# Nanobody variants against an HPr-like protein

The target is the phosphotransferase system HPr-like phosphotransfer protein from Bacillaceae.

Target sequence: MKKHMTFTLRNRISAATLMALSHRLKEEKRDVTFTLEQTSINADDTLSLISFFLVAPMNSTISLTCDEEDAEQVLYYVTQTILEENRPMANTSA

Starting nanobody, numbered sequentially along the chain: QVQLVETGGGLVQPGGSLRLSCTASGFTFSSSFMTWYRQAPGKQRELVAVINSSGSSTNYTDSVRGRFTISRDNTKNMVYLQMNSLKPEDTAVYYCNVFGNKSWGQGTQVTVSS

Co-folded model of the target and the binder:
């Protein structure tokens, strides 16, 4: 069974971050697909992953699909990599 | 079913220009990222350019950056590759595709003779 998650692309994500994520997911054999509109790419194709995130418009809603059994670990990796770099500015009241 | 027809290839001298066209059907073109790839004899197919669905952002492989321009016309379901300052190293069969799709059209041959 597949699990679907979404996030908003608020900042550019570095090639190094995407390479690290792609390699980690491939090493652990976790099948992850990113989708925007009618375009889907598998995270194990590192070059496509980097190109996808380079041309995706800012503030796009990107969906992520993975196997249900992988969902917690995939969310953790995505949170620690893509979402960490993709955080909006810190609260202005800091 | 995705259908892709590439045209515009030909023989050109180094320094010349060509404009490739791609007619696409069988999918929602205006919601899809589009790509150009090329394959030289004996080499793996390589990504040349990518354009997002609106055409607002593009990216290129380093060897063509500044010489090639990908563009699209969503009213005609067309993708283009303007190739300037062509080099013998650009000789290849050129393919358009929906980004991420694994099925290919026939491609169009570009030959740059030195």
């Amino acid at each position: 069974m597949k699990k679907h998650m979404t996030f908003t692309l608020r900042n550019r994500i570095s090639a190094a971050t995407l390479m690290a994520l792609s390699h980690r997911l491939k090493e652990e054999k976790r099948d992850v697909t990113f989708t925007l509109e009618q375009t889907s790419i598998n995270a194990d194709d590192t070059l496509s992953l980097i190109s996808f995130f380079l041309v995706a418009p800012m503030n796009s809603t990107i969906s992520l699909t993975c196997d249900e059994e992988d969902a917690e670990q995939v969310l953790y990796y995505v949170t620690q990599t893509i979402l960490e770099e993709n955080r909006p500015m810190a609260n202005t009241s800091a | 079913q995705v259908q892709l027809v590439e045209t515009g290839g030909g023989l050109v001298q180094p320094g010349g220009s060509l404009r490739l066209s791609c007619t696409a059907s069988g999918f929602t073109f205006s919601s899809s990222f589009m790509t150009w790839y090329r394959q030289a004899p004996g080499k793996q197919r390589e990504l040349v350019a990518v354009i997002n669905s609106s055409g607002s952002s593009t990216n290129y492989t380093d060897s063509v950056r500044g010489r090639f321009t990908i563009s699209r016309d969503n009213t005609k379901n067309m993708v283009y590759l303007q190739m300037n300052s062509l080099k013998p190293e650009d000789t290849a069969v050129y393919y358009c595709n929906v980004f991420g799709n694994k099925s290919w059209g026939q491609g169009t041959q570009v030959t740059v003779s030195s």

All structures and binding outcomes here are computed predictions, not measurements.

## 1. N52F and S57F

In the binder's CDR2, Asn52 and Ser57 both rest against target Val55, and Asn52 hydrogen-bonds to its backbone. Per the model, this pair of mutations probably impairs recognition severely. No reliable complex emerges, perhaps because the rings crowd Val55 and phenylalanine cannot supply the hydrogen bond. The starting design remains the parent.

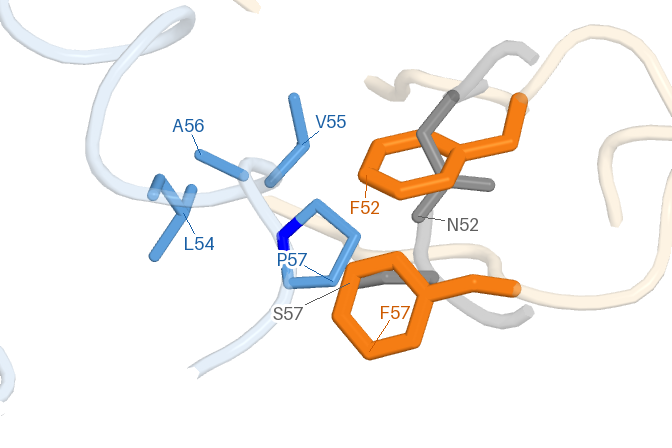
N52F and S57F near target Val55, with old side chains gray, new ones orange and target residues blue. Only one of the repeated predictions is pictured each time, with dashes for its possible hydrogen bonds; the text goes by what most predictions agree on, which may be fewer bonds.

## 2. S32A

Binder Ser32, in CDR1, only grazes target Gln38 and Thr39. The prediction places S32A above the parent. Alanine makes the same marginal contacts, so they do not explain the gain. This variant becomes the parent.

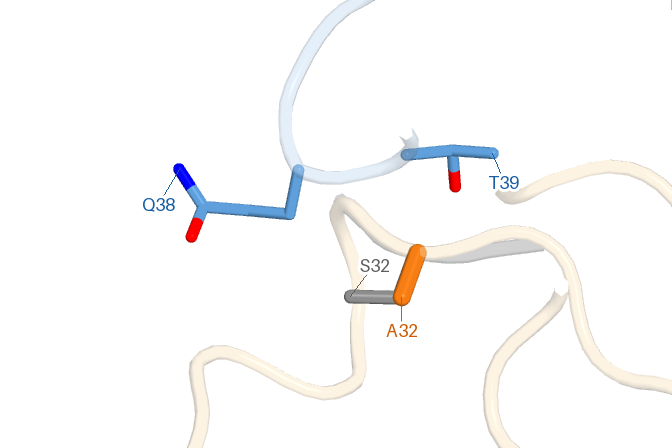
S32A beside target Gln38 and Thr39.

## 3. S57T

Binder Ser57 lies against target Val55. Predicted binding with S57T worsens sharply. The model cannot place this variant with confidence, and why one added methyl group costs so much is unclear. Ser57 stays.

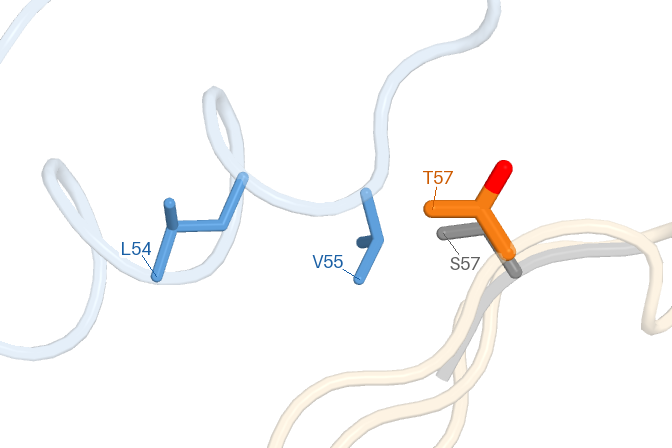
S57T near target Leu54 and Val55.

## 4. S57P and F99I

Binder Ser57 touches target Val55, while Phe99 in CDR3 covers target Thr39, Ile41, Ser48, Ser51 and Phe52. Once S57P and F99I are in the sequence, expected affinity is lower.

Binder Pro57 only skims the target, Ile99 misses target Ile41, and the nanobody shifts. Its framework Tyr37 and Leu47 reach target Ser51, but CDR1 loses its hydrogen bonds to target Gln38 and Thr39. The new contacts apparently fail to compensate, and neither mutation is kept.

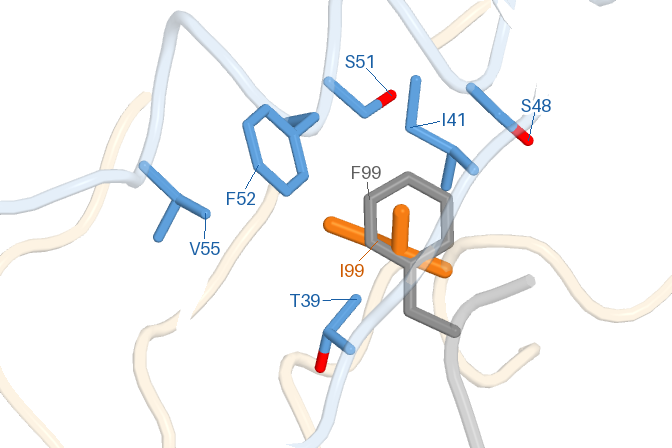
F99I among target Thr39, Ile41, Ser48, Ser51 and Phe52.

## 5. F99S

The ring of binder Phe99 spans a target strand, at Thr39 and Ile41, and a helix, at Ser48, Ser51 and Phe52. Relative to the parent, F99S makes the predicted interaction much weaker. No dependable pose is found. Small, polar serine probably leaves this patch uncovered, so Phe99 stays.

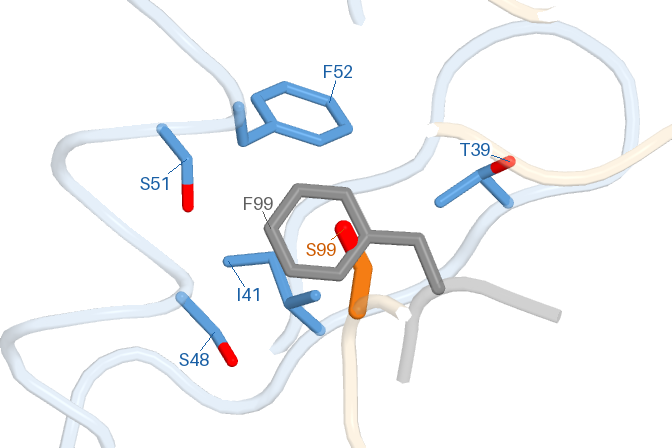
F99S facing target Thr39, Ile41 and Phe52.

## 6. F33L

Binder Phe33, in CDR1, nestles among target Leu36, Thr39, Phe52, Val55 and Ala56, and its backbone hydrogen-bonds to Thr39. Consider F33L, which the model expects to worsen binding greatly. The variant has no convincing placement and is dropped. Leucine is also hydrophobic, so the site seems to need the ring's size or flat shape.

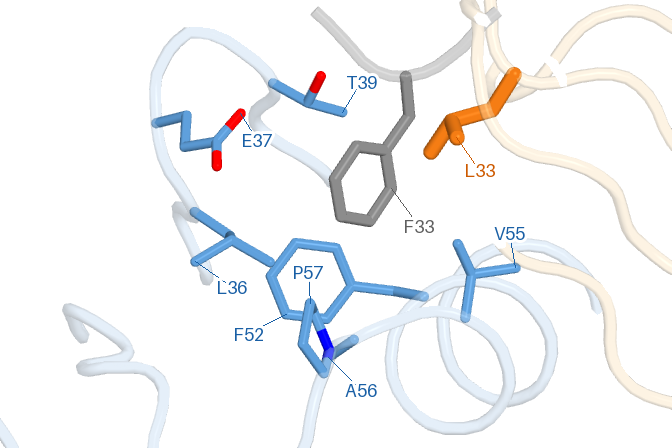
F33L among target Leu36, Thr39, Phe52 and Val55.

## 7. A32T and S57R

Binder Ala32 brushes target Gln38 and Thr39, and Ser57 meets target Val55. Per the model, A32T with S57R probably enhances recognition.

Thr32 sits against Gln38. Arg57 keeps the Val55 contact and adds a hydrogen bond to the backbone of target Leu54, which may outweigh the nearby like charge of target Arg12. The gain cannot be assigned to either mutation alone, and both enter the parent.

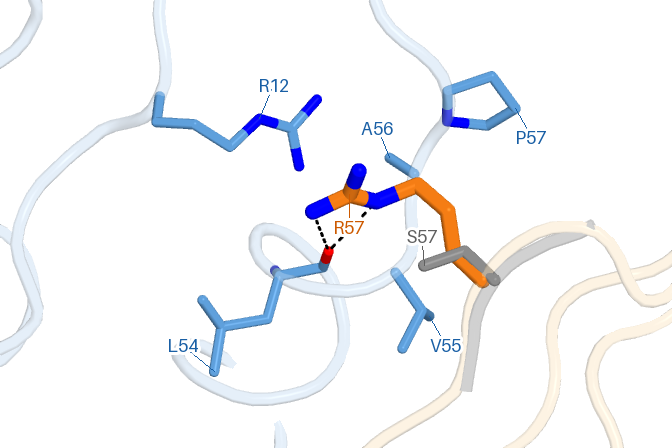
S57R near target Arg12, Leu54 and Val55.

## 8. N52Y and R57L

Binder Asn52 and Arg57 hydrogen-bond to the backbone of target Val55 and Leu54, respectively. The prediction puts N52Y with R57L far below the parent. No trustworthy complex forms. Leucine removes the charge pairing with target Arg12, but giving up both polar side chains probably costs more. The parent is unchanged.

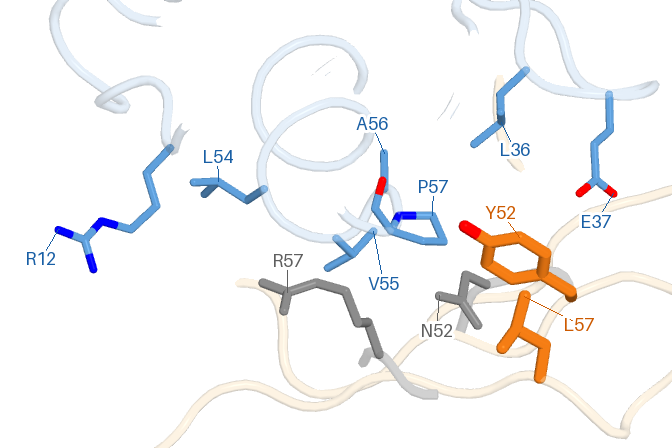
N52Y and R57L around target Arg12, Leu54 and Val55.

## 9. T28D and G100S

Binder Thr28, in CDR1, is at the fringe of target Gln38, and Gly100, in CDR3, lightly touches target Ser40 and Ile41. Computed binding with T28D and G100S improves.

Asp28 remains peripheral, while Ser100 hydrogen-bonds to the backbone of Ser40, and binder Phe99 loses contact with target Ser51. The added bond to the strand is a plausible cause, though no variant isolates it. Both mutations carry forward.

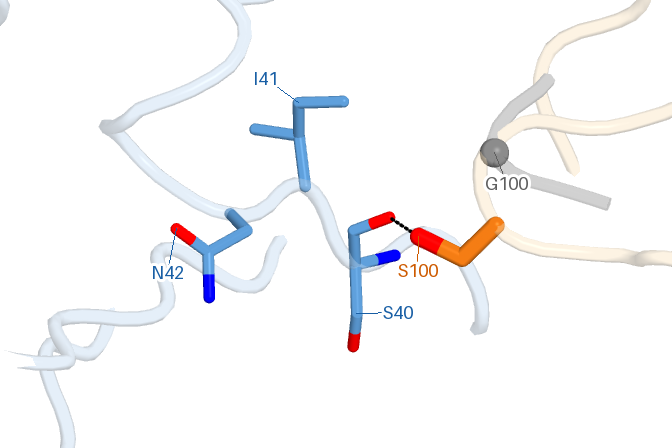
G100S beside target Ser40, Ile41 and Asn42.

## 10. T32S and R57G

In this parent, binder Thr32 only skims target Gln38 and Thr39, while Arg57 lies against target Arg12 and Val55 and bonds to the Leu54 backbone. With T32S and R57G in place, predicted affinity is much lower.

Ser32 keeps the faint contacts, but Gly57 retains only a slight touch on Val55. Losing the arginine's reach is the likelier cause, although the mutations are not separated. Neither is kept.

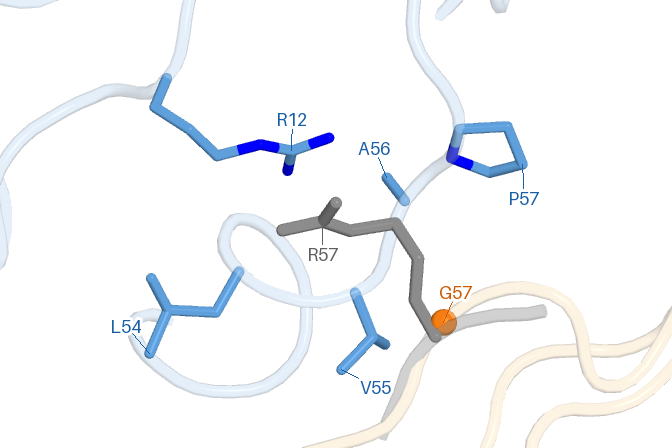
R57G near target Arg12, Leu54 and Val55.

## 11. N52D

Binder Asn52 rests on target Val55 and hydrogen-bonds to its backbone. Relative to the parent, N52D makes the modelled interaction far weaker. The model settles on no clear pose. Aspartate has nearly the same shape but is charged and lacks the amide NH₂, suggesting that this position needs a neutral hydrogen-bond donor of asparagine's size. Asn52 stays.

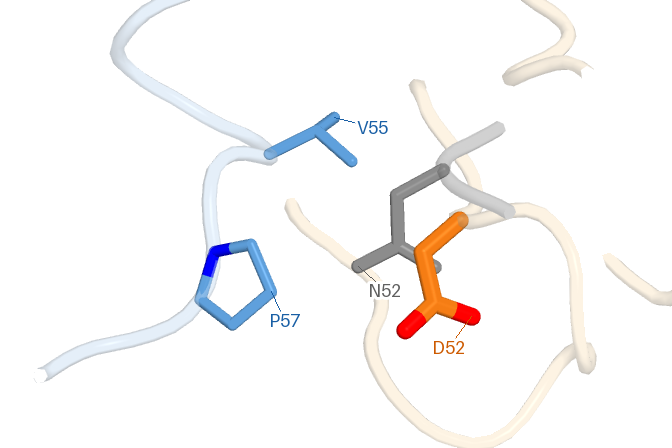
N52D beside target Val55 and Pro57.

## 12. T32S and R57Y

Binder Thr32 borders target Gln38 and Thr39, and Arg57 reaches target Arg12, Leu54 and Val55. Consider T32S with R57Y, a pair predicted to worsen binding markedly. Its placement is uncertain, and it is discarded. A rigid ring may be unable to reach the Leu54 backbone as arginine does, though T32S could also contribute.

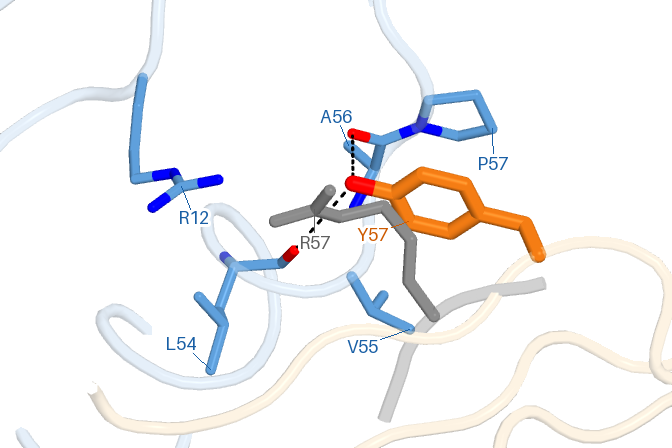
R57Y near target Arg12, Leu54 and Val55.

## 13. F99I and S100P

Binder Phe99 contacts target Thr39, Ile41 and Ser48, and Ser100 bonds to the Ser40 backbone. Per the model, F99I with S100P probably impairs recognition heavily.

Ile99 moves to target Ser51, and Pro100 touches Ile41 without the hydrogen bond. As in variant 4, the nanobody shifts: its Tyr37 meets target Leu47 and Ser51, while CDR1 loses its bonds to target Gln38 and Thr39. Both variants contain F99I, hinting that the ring holds the orientation. The parent stands.

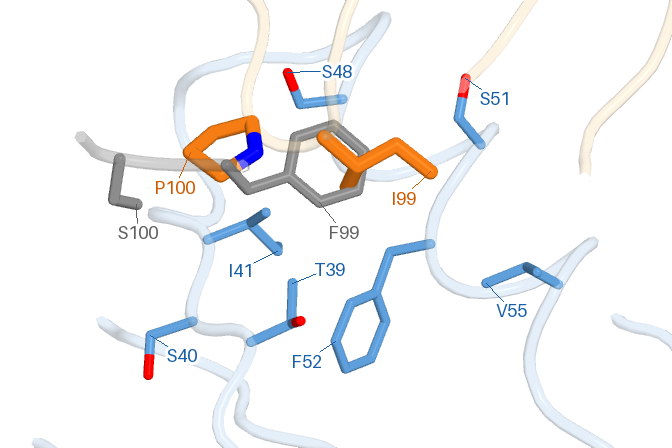
F99I and S100P near target Thr39, Ser40, Ile41 and Ser51.

## 14. D28Q and N52I

Binder Asp28 makes only glancing contact with target Gln38, whereas Asn52 bonds to the target Val55 backbone. The prediction ranks D28Q with N52I far beneath the parent. No credible pose results, and both are dropped. Isoleucine cannot donate a side-chain hydrogen bond, making it the likelier cause, in line with N52D.

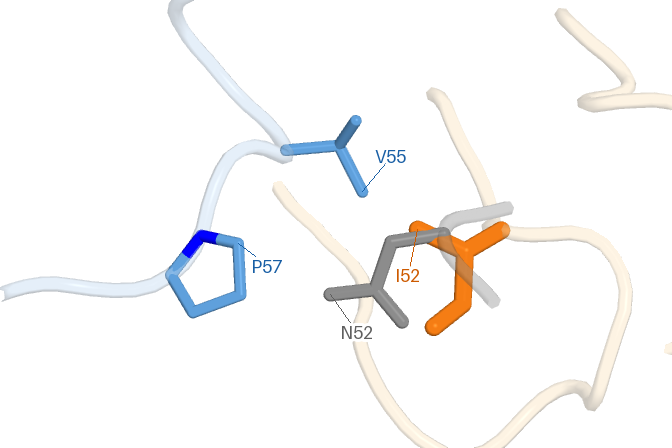
N52I beside target Val55 and Pro57.

## 15. S31Q and N59L

Binder Ser31 lies against target Gln38, joined by a backbone-to-backbone hydrogen bond, and binder Asn59 hydrogen-bonds to target Ser51. Expected binding with S31Q and N59L worsens steeply. The complex is poorly defined. Glutamine may crowd the backbone pairing, and leucine cannot bond to Ser51, so either could be responsible. Neither is retained.

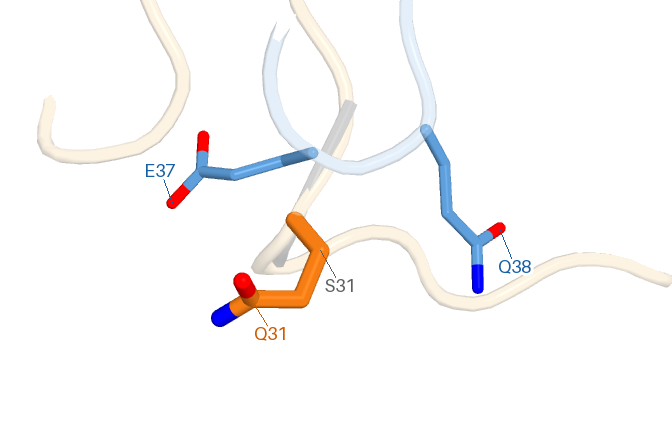
S31Q beside target Glu37 and Gln38.

## 16. D28I and R57V

Binder Asp28 sits at the edge of target Gln38, and Arg57 touches target Arg12 and Val55 while bonding to Leu54. Once D28I and R57V are introduced, computed affinity is far lower. The variant cannot be placed reliably and is set aside. Valine is branched like the threonine of variant 3 and cannot replace arginine's hydrogen bond, which may explain the loss, though D28I is not tested alone.

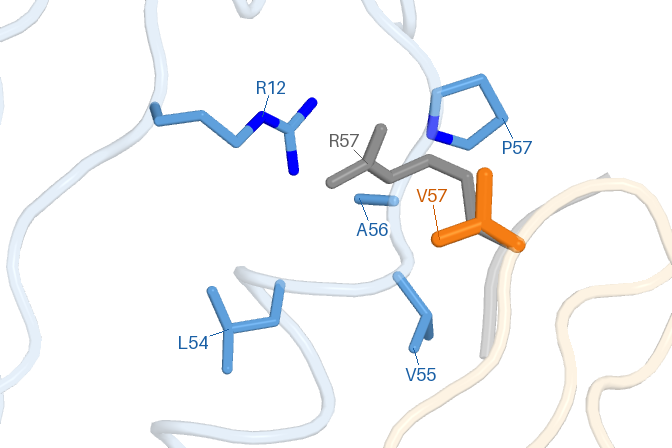
R57V near target Arg12, Leu54 and Val55, with the variant laid onto the earlier design's pose.

## 17. F99N and S100Y

Binder Phe99 covers target Thr39, Ile41 and Ser48, next to Ser100's bond with the Ser40 backbone. Against the parent, F99N with S100Y makes the predicted interaction much weaker. No well-defined complex appears. Polar asparagine probably covers the patch poorly, as serine does, and a ring at the neighboring position does not appear to substitute. Both are dropped.

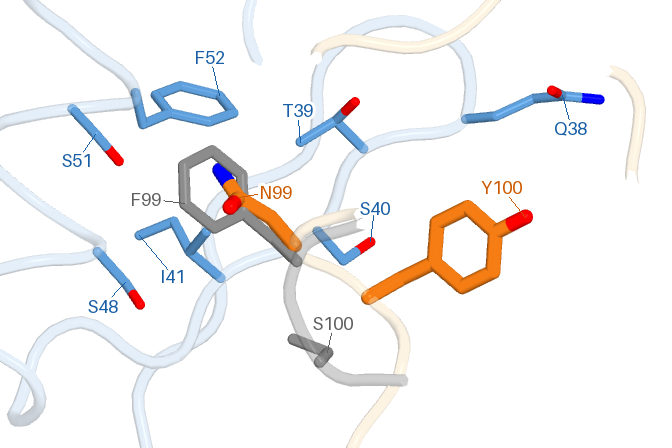
F99N and S100Y near target Thr39, Ser40, Ile41 and Ser48.

## 18. F33M and N59L

Binder Phe33 fits among target Leu36, Thr39, Phe52 and Val55, and Asn59 bonds to target Ser51. Consider F33M with N59L, which is expected to worsen binding drastically. The model finds no secure arrangement, and the parent stays. Methionine, like leucine, may fill the ring's site poorly, but N59L also removes a hydrogen-bonding group.

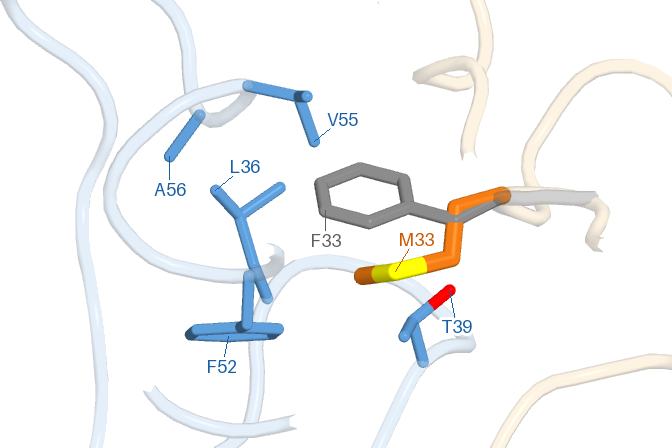
F33M among target Leu36, Phe52 and Val55, with the variant laid onto the earlier design's pose.

## The best design and what the target wants

Variant 9 is the best overall, differing from the start by T28D, S32T, S57R and G100S. Its predicted binding is far better than the starting design's, and its interface is modelled with confidence.

Final sequence: QVQLVETGGGLVQPGGSLRLSCTASGFDFSSTFMTWYRQAPGKQRELVAVINSSGSRTNYTDSVRGRFTISRDNTKNMVYLQMNSLKPEDTAVYYCNVFSNKSWGQGTQVTVSS

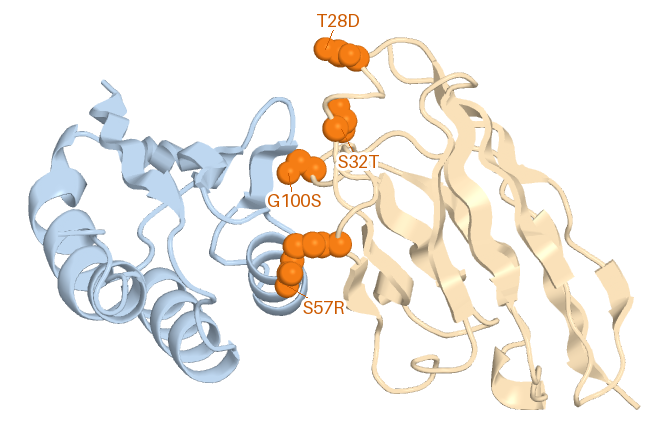
The final complex, with the target pale blue, the binder pale orange and side chains that differ from the start as orange spheres.

The predictions favor phenylalanine at binder positions 33 and 99. Phe33 occupies the hydrophobic site formed by target Leu36, Phe52 and Val55, and Phe99 covers target Thr39, Ile41 and Ser48. Every variant with an aliphatic or polar replacement fares worse.

Around these rings, the predictions favor hydrogen bonds to the target backbone: binder Ser31 to Gln38, Asn52 to Val55, Arg57 to Leu54 and Ser100 to Ser40. Asn52 has the clearest support, since even aspartate fails to replace it. Arg57 is accommodated despite target Arg12, although its benefit, like that of Ser100, is seen only alongside another mutation.

Binder Val50 also contacts target Ser51 and Val55, while Ser53 bonds to target Glu37 and Asn59 to target Ser51, but none is tested alone. Positions 28 and 32 are peripheral, with aspartate at 28 and alanine or threonine at 32 appearing in improved variants.

The predictions argue against shrinking either ring, charging position 52, placing threonine at 57, or trading CDR2's hydrogen-bonding side chains for hydrophobic bulk.